# Shaping a minibinder against RimM

The target was the ribosome maturation factor RimM from Betaproteobacteria: MSAENNSTTQLVPMGKVGRPYGLTGAVHLYPYSQDAQTLLKSKTLLIGAVTFDVTRSRRHGDSIVAQLVGVDSPEAAAKLTNKEVLVDRALFAALPDGEYYWLDLIGLTCTNGDRVFGEISEIFESGAHPILRVKQASGVDELIPFVDAIVRSVSLAERRVDVDWEGLE

The starting design was an 84-residue minibinder: QLSPEELLRELERRYAEALRRGADAELYRHAIRRVRAYIRRGKSPAKVQQVVDPIDRAAAESGPSPFDERYRLARAGSPVRPAR

Predicted starting complex, target first:
């Protein structure tokens, strides 16, 4: 790894390439997320260890139809069929203040001041409130409501979520 | 308005039923542990309810397991925000 690439690249699986679309080399992309916005907005995709710039993309039924630089025939598009589509986390669109990508919250350390609970391993989103599952060294997880009244701060830079929470022990 | 002890018994019943159906019972197990701890600590019924209700409601809803790889893949690039 060279000095200009010393950041760890986080490649996020976002969907799969389907069959070719049309005669110009466009491909179907089938997003894993029903929302599909992050994949739809992506300007650079990694498919089969090769990076492709996106010249145009749009929703098409349950898929995204994308035109990729250098993929200009149905035959070239067909070589990509069934390969996974990854997007570099560094290229994700910014979110409004107070919103966080699900993947960014997983693995953060959850604390109450000096008290360390552990790392967020899962987020339950059924019901009225998201709930953080926090793995502790003891093996007894904490389930902490992700709500304004409890969450004091989220810092991706410090990889930390500080909460007003009384632990089980 | 269940007392903490009544809430505990109800959660235990739901946990056992989830196990019999082969359903995901993990949230019920965690809720049970928390209610037991709060009863031992003498927490008021209102405090027990406040803390357990979000977990109990999440456990009662149908949906894919949070440990399902397809769920993780579907959520990775999607936003989450604290609820009001």
């Amino acid at each position: 790894m060279s000095a200009e690439n010393n950041s760890t690249t986080q490649l996020v699986p976002m969907g799969k390439v389907g069959r070719p679309y049309g005669l110009t080399g466009a491909v179907h992309l089938y997003p894993y997320s029903q929302d599909a916005q992050t994949l739809l907005k992506s300007k650079t995709l990694l498919i089969g260890a090769v990076t492709f710039d996106v010249t145009r993309s749009r929703r098409h039924g349950d898929s995204i139809v994308a035109q990729l630089v250098g993929v200009d025939s149905p035959e070239a598009a067909a070589k990509l069929t069934n390969k996974e589509v990854l997007v570099d986390r560094a290229l994700f669109a910014a979110l409004p203040d107070g919103e966080y990508y699900w993947l960014d919250l997983i693995g953060l350390t959850c604390t109450n001041g000096d008290r360390v609970f552990g790392e967020i391993s899962e987020i339950f989103e059924s019901g009225a409130h998201p709930i953080l599952r926090v793995k502790q060294a003891s093996g007894v997880d904490e389930l902490i409501p992700f709500v304004d009244a409890i969450v004091r701060s989220v810092s991706l830079a410090e990889r930390r979520v500080d909460v007003d929470w009384e632990g089980l022990e | 308005q269940l007392s903490p002890e009544e809430l505990l018994r109800e959660l235990e019943r739901r946990y056992a039923e989830a196990l019999r159906r082969g359903a995901d019972a993990e949230l019920y197990r965690h809720a049970i542990r928390r209610v037991r701890a709060y009863i031992r600590r003498g927490k008021s019924p209102a405090k027990v309810q406040q803390v357990v209700d979000p977990i109990d409601r999440a456990a009662a809803e149908s949906g894919p397991s949070p440990f399902d790889e397809r769920y993780r893949l579907a959520r990775a690039g999607s936003p989450v925000r604290p609820a009001r």

The site on RimM combined exposed hydrophobic residues, including Trp102, Leu103, Phe124, Leu143 and Leu168, with acidic ones such as Glu99, Glu125 and Glu142. The binder covered it with several helices and an extended C-terminal tail.

All structures and outcomes here came from computation, not from measurements of affinity. Each round altered the binder and compared it with the reference, the best design up to that point.

## Helix 5, the tail and the central contacts

Round 1 changed Ala76 to Leu in helix 5, where the alanine lay against the target's Leu103 and shared a backbone hydrogen bond with it. Predicted binding held level. Leucine also reached the target's Val12 and Pro13, but hydrogen bonds from the binder's Tyr71, Ala74 and Gly77 disappeared, perhaps offsetting the gain. The starting design remained the reference.

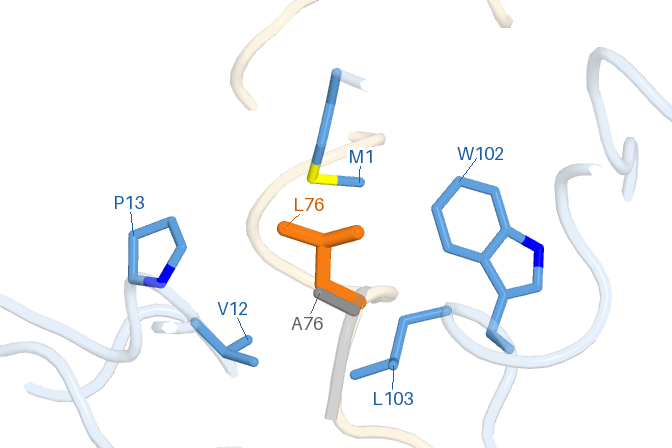
Ala76 to Leu near the target's Val12, Pro13, Trp102 and Leu103, with the old side chain gray, the new one orange and target residues blue. Dashes in these pictures mark polar contacts in a single prediction; the text goes by what most predictions agree on, which may be fewer bonds.

In round 2, Ser78 to Arg replaced a tail residue that hydrogen-bonded to the target's Ser33 and paired backbones with its Trp102. The variant performed about the same in silico. Arginine kept the backbone pairing and traded the other bond for a salt bridge to the target's Glu125, apparently an even exchange.

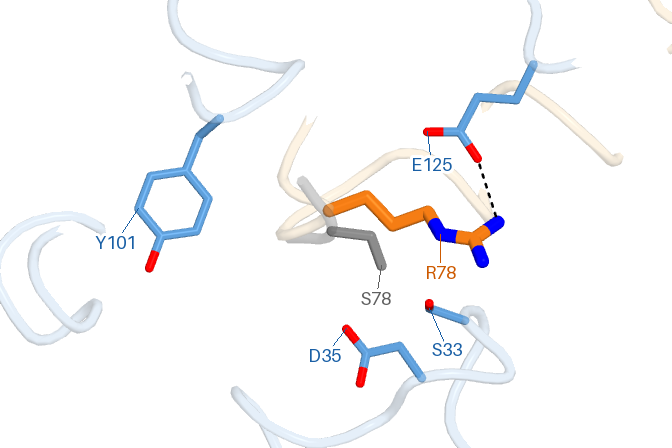
Ser78 to Arg with the target's Ser33, Asp35, Tyr101 and Glu125.

Round 3 tried Arg57 to Thr in helix 4, where the arginine only grazed the target's Ala128 and His129. Predicted binding hardly moved. Threonine brushed the target's Ser126 and Gly127 instead, so one marginal contact seemed to replace another.

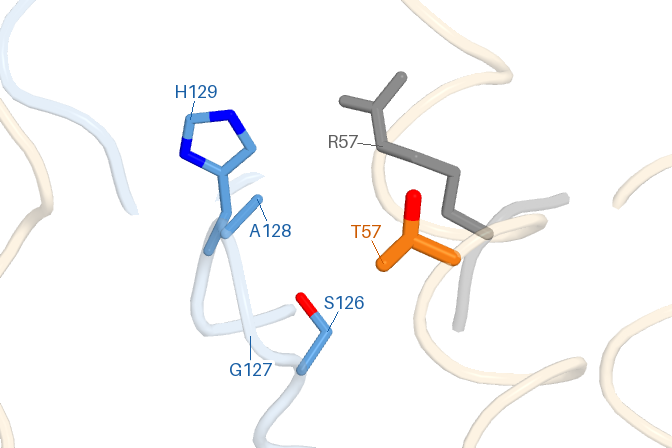
Arg57 to Thr beside the target's Ser126 through His129.

The binder's Arg29, in helix 2, sat near the like-charged Arg133 of the target, and round 4 changed it to Asp. This made no real difference in silico. The repulsion was gone, but aspartate found no lasting partner. Exposed charges are screened by water, which may explain the indifference.

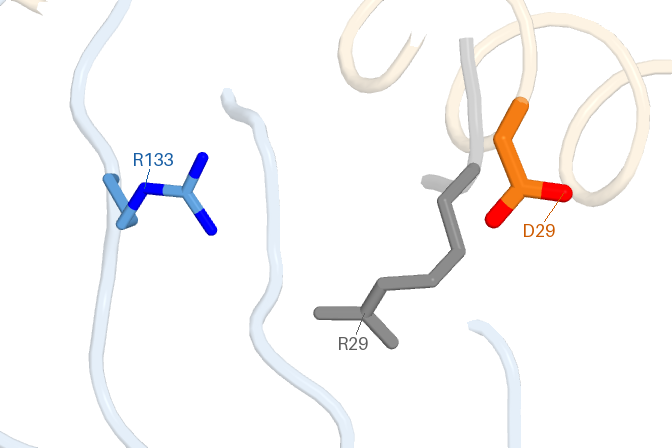
Arg29 to Asp near the target's Arg133.

Round 5 returned to the light contact with the target's Ala128 and His129, changing Arg57 to Gln. Binding was predicted to stay much the same. Glutamine skimmed the same residues, suggesting that the positive charge contributed little.

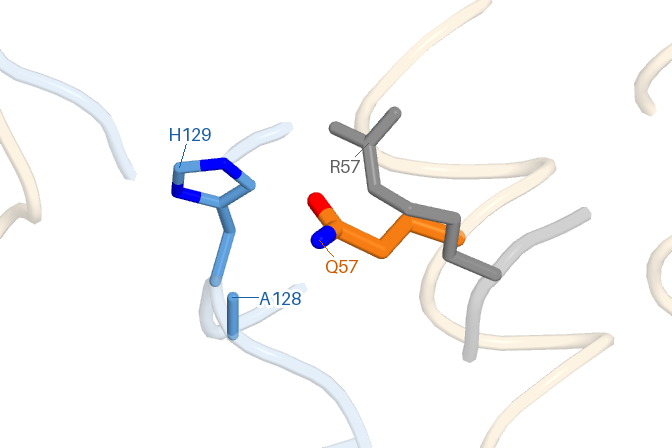
Arg57 to Gln beside the target's Ala128 and His129.

Pro66 to Gln, in round 6, altered a loop residue resting on the target's Glu122 and Phe124. The design matched the reference in silico. Glutamine retained only the Phe124 contact, so neither the rigid proline ring nor its touch on Glu122 appeared essential.

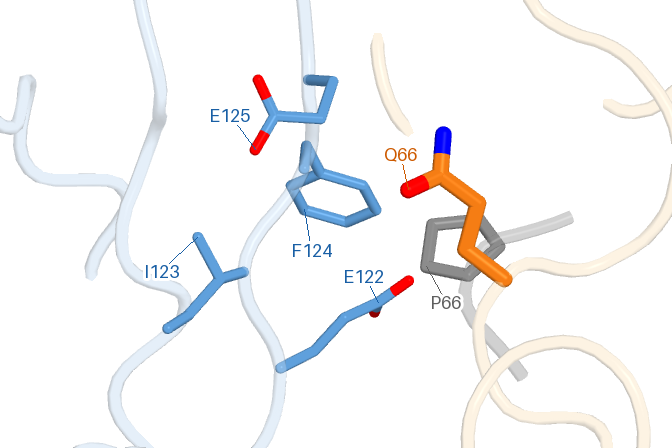
Pro66 to Gln along the target's Glu122 through Glu125.

Round 7 changed Ala83 to Leu in the tail, where alanine touched the target's His129 and made backbone hydrogen bonds to its Phe146 and Asp148. The prediction was essentially unchanged. Leucine kept all this and added the target's Val147. The position probably worked mainly through its backbone.

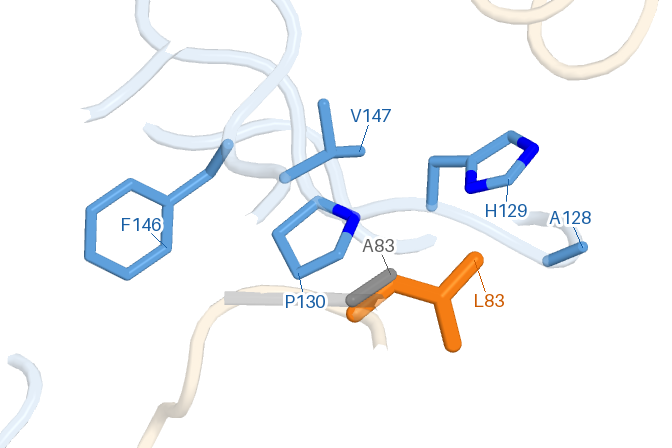
Ala83 to Leu among the target's His129, Pro130, Phe146 and Val147.

## The edge facing the target's Glu122 to His129

Glu61 in the binder's helix 4 hydrogen-bonded to the backbone of the target's Gly127, and round 8 changed it to Thr. Predicted binding neither rose nor fell appreciably. Threonine preserved the bond and nestled against the glycine, so a negative charge seemed unnecessary.

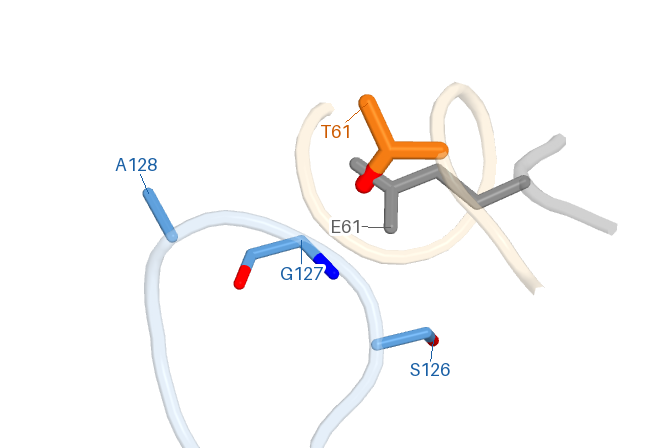
Glu61 to Thr beside the target's Ser126, Gly127 and Ala128.

Round 9 substituted Arg72 to His in helix 5. The arginine lay on the target's Trp102 and formed a salt bridge with its Glu122. The variant underperformed in silico. No reliable binding arrangement emerged, leaving its contacts unknown. Histidine is shorter and mostly uncharged, and plausibly could not serve both partners.

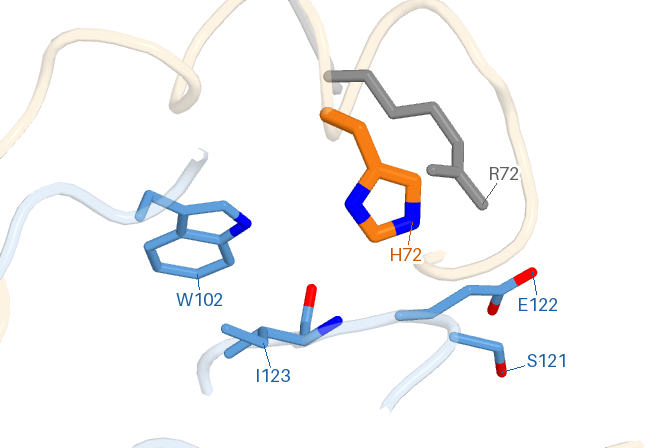
Arg72 to His with the target's Trp102, Ser121, Glu122 and Ile123.

In round 10, Ala58 to Gly removed a methyl group that scarcely met the target's Ser126 and Ile131. Computed binding was comparable to the reference. The glycine backbone hydrogen-bonded to Ser126, while the binder's Ile55 lost the target's Leu143. These and other shifts may have cancelled out.

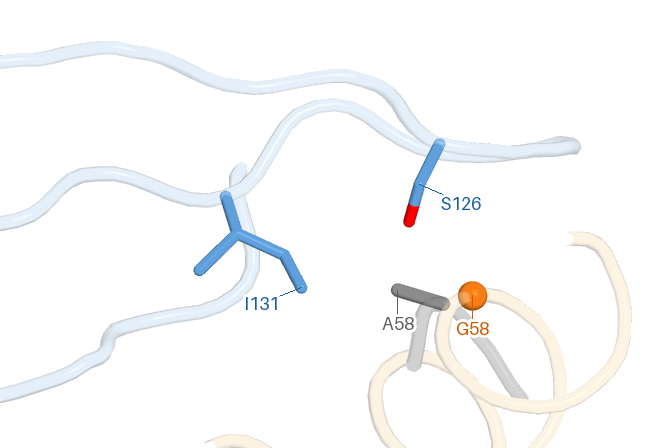
Ala58 to Gly near the target's Ser126 and Ile131.

Round 11 tested Glu61 to Asp, shortening the residue bonded to the target's Gly127 backbone. The result was a tie in silico. Aspartate lost that bond and leaned on the target's Ser126, implying that the bond itself was dispensable.

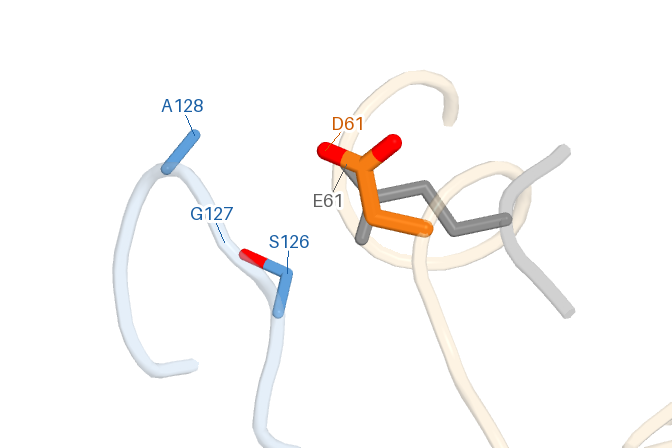
Glu61 to Asp beside the target's Ser126, Gly127 and Ala128.

Arg57 to Lys followed in round 12, at the position skirting the target's Ala128 and His129. Predicted binding stayed flat. Lysine merely brushed the target's Gly127. With threonine, glutamine and lysine all tolerated, this position looked peripheral, and the starting design was still the reference.

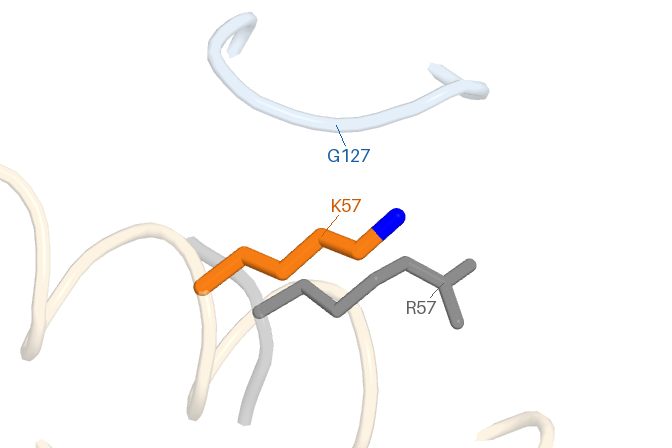
Arg57 to Lys near the target's Gly127, with the old binder overlaid on the new pose.

## Helix 2 and the target's C-terminal region

Round 13 combined Arg34 to Gln with Ala37 to Leu. The arginine had formed a salt bridge with the target's Glu142 and lain against its Trp165 and Leu168, while the alanine hardly reached Leu168. Together they were predicted to boost binding greatly, and this design became the reference.

The binder's Gln34 packed against the target's Glu142 and Leu143, hydrogen-bonding to the former and to the backbone of the latter. Its Leu37 contacted the target's Val140 and Leu168. A compact amide beside a larger hydrophobic group probably fitted this mixed surface more closely, although neither substitution was tested alone.

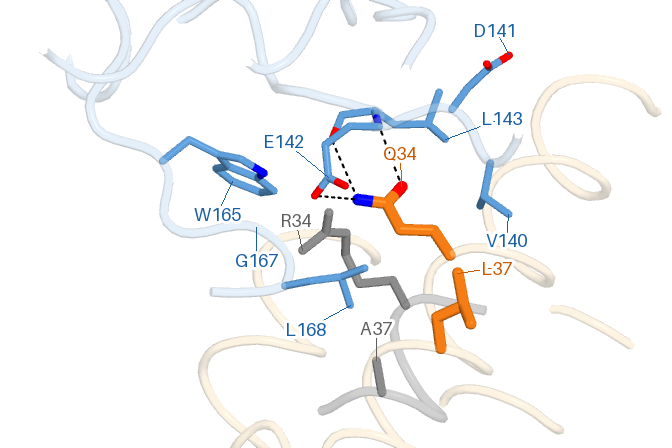
Arg34 to Gln and Ala37 to Leu with the target's Val140, Glu142, Leu143, Trp165 and Leu168.

Round 14 changed Arg41 to Ser, where the arginine both covered the target's Leu168 and hydrogen-bonded to its backbone. The substitution was predicted to diminish binding and was dropped. Serine made only glancing contact with Leu168, probably being too short to do either job.

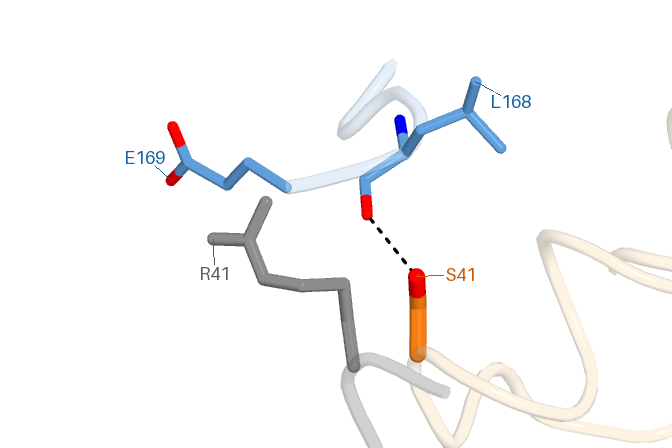
Arg41 to Ser near the target's Leu168 and Glu169.

## Helix 5 and the binder's loops

Round 15 brought Ala76 to Leu into the current reference, where alanine still touched the target's Leu103 and paired with its backbone. The variant outperformed the reference in silico and replaced it. Leucine kept those interactions and extended to the target's Val12, Pro13 and Trp102.

Burying more hydrophobic surface may have helped, but similar contacts had brought no benefit in round 1. The effect apparently depended on the rest of the binder, in a way the contacts did not explain.

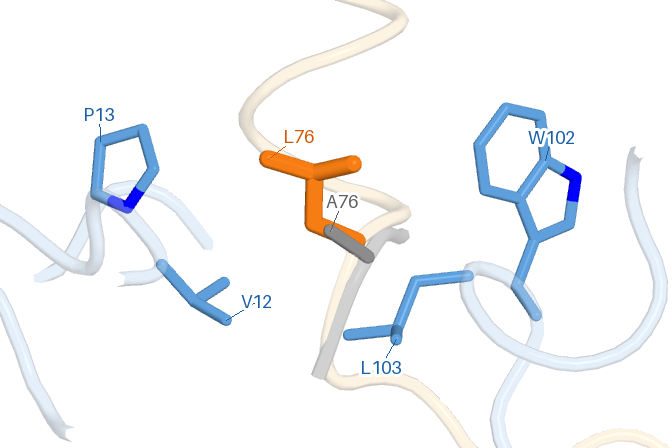
Ala76 to Leu among the target's Val12, Pro13, Trp102 and Leu103.

In round 16, Pro54 to Ala altered a loop residue seated against the target's His129, Ile131 and Pro145. This design underperformed in silico and was set aside. Alanine gained a backbone hydrogen bond to His129 but packed only against Pro145. The proline ring likely supplied both hydrophobic surface and loop rigidity.

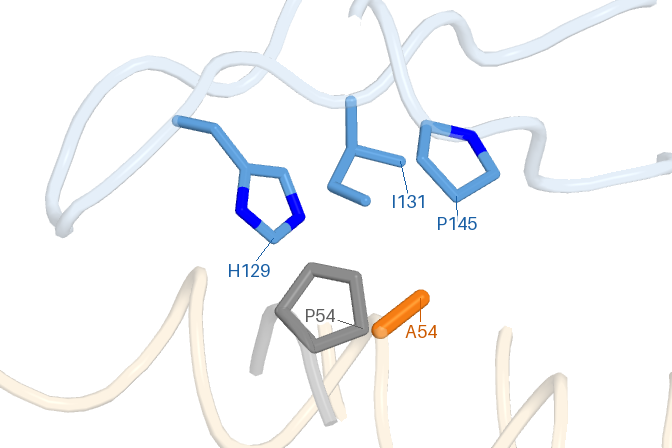
Pro54 to Ala with the target's His129, Ile131 and Pro145.

Round 17 paired Gly77 to Met with Pro79 to His. The glycine lay loosely near the target's Met14, Thr38, Phe92, Tyr101 and Leu103, and the proline rested on its Leu95. Binding was predicted to diminish sharply, so the reference stood.

Both new residues made more contacts: methionine with the target's Met14, Ser33 and Phe92, and histidine with its Leu95, Glu99 and Tyr101, including a hydrogen bond to Glu99. Replacing glycine and proline may have strained the path from helix into tail, but the damage could not be assigned to either substitution.

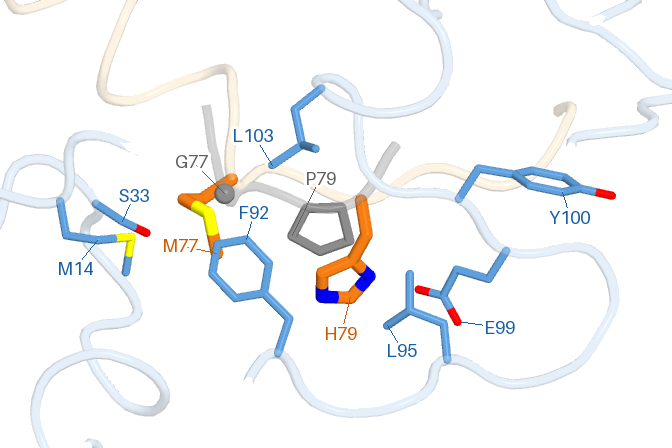
Gly77 to Met and Pro79 to His with the target's Met14, Ser33, Phe92, Leu95 and Glu99.

Round 18 changed Phe67 to Thr, removing a loop ring that lay on the target's Phe124. The substitution was predicted to boost binding and was kept. Threonine had no persistent target contact. Instead, the binder's His30 reached Phe124, and its Arg70 met the target's Pro13 and Tyr32. Removing the bulky ring may have let the surrounding helices settle better.

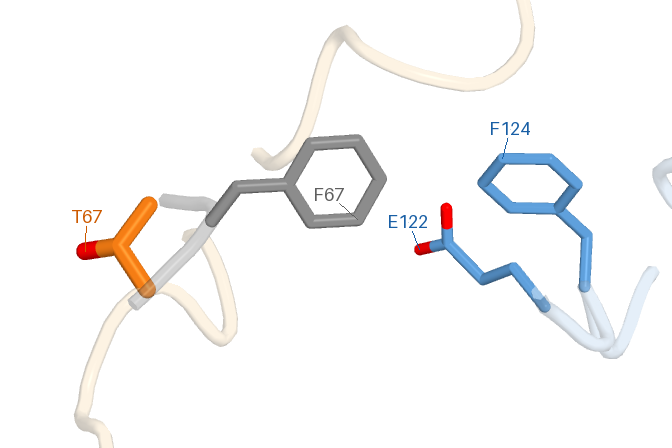
Phe67 to Thr near the target's Glu122 and Phe124.

## The whole interface

The best design carried Arg34 to Gln, Ala37 to Leu, Phe67 to Thr and Ala76 to Leu. It far outperformed the starting design in silico, with a confidently predicted interface.

Its sequence was: QLSPEELLRELERRYAEALRRGADAELYRHAIRQVRLYIRRGKSPAKVQQVVDPIDRAAAESGPSPTDERYRLARLGSPVRPAR

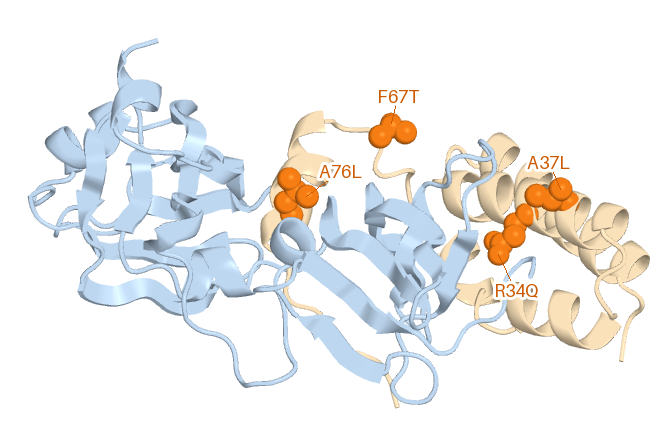
The final complex, with RimM pale blue, the binder pale orange and side chains that differ from the start as orange spheres.

The predictions favored a close fit between the binder's helix 2 and the target's Val140, Glu142, Leu143 and Leu168. That meant an amide at binder position 34 together with leucine at 37, and a long hydrogen-bonding side chain at 41 rather than serine. They also favored proline at binder position 54, against the target's Ile131 and Pro145, and threonine over phenylalanine at 67.

In helix 5, arginine beat histidine at position 72 in the starting design, and leucine at 76 helped once helix 2 had changed. The tail retained backbone hydrogen bonds to the target's Tyr100, Trp102, Phe146 and Asp148, with the binder's Val80 against the target's Trp102, Pro130 and Phe146. Binder positions 29, 57, 58, 61, 66, 78 and 83 were indifferent to the substitutions tried.

The predictions argued against trimming the binder's Arg41 or Pro54, against replacing its Gly77 and Pro79 together with bulkier residues, and against assuming that more contacts meant a better fit.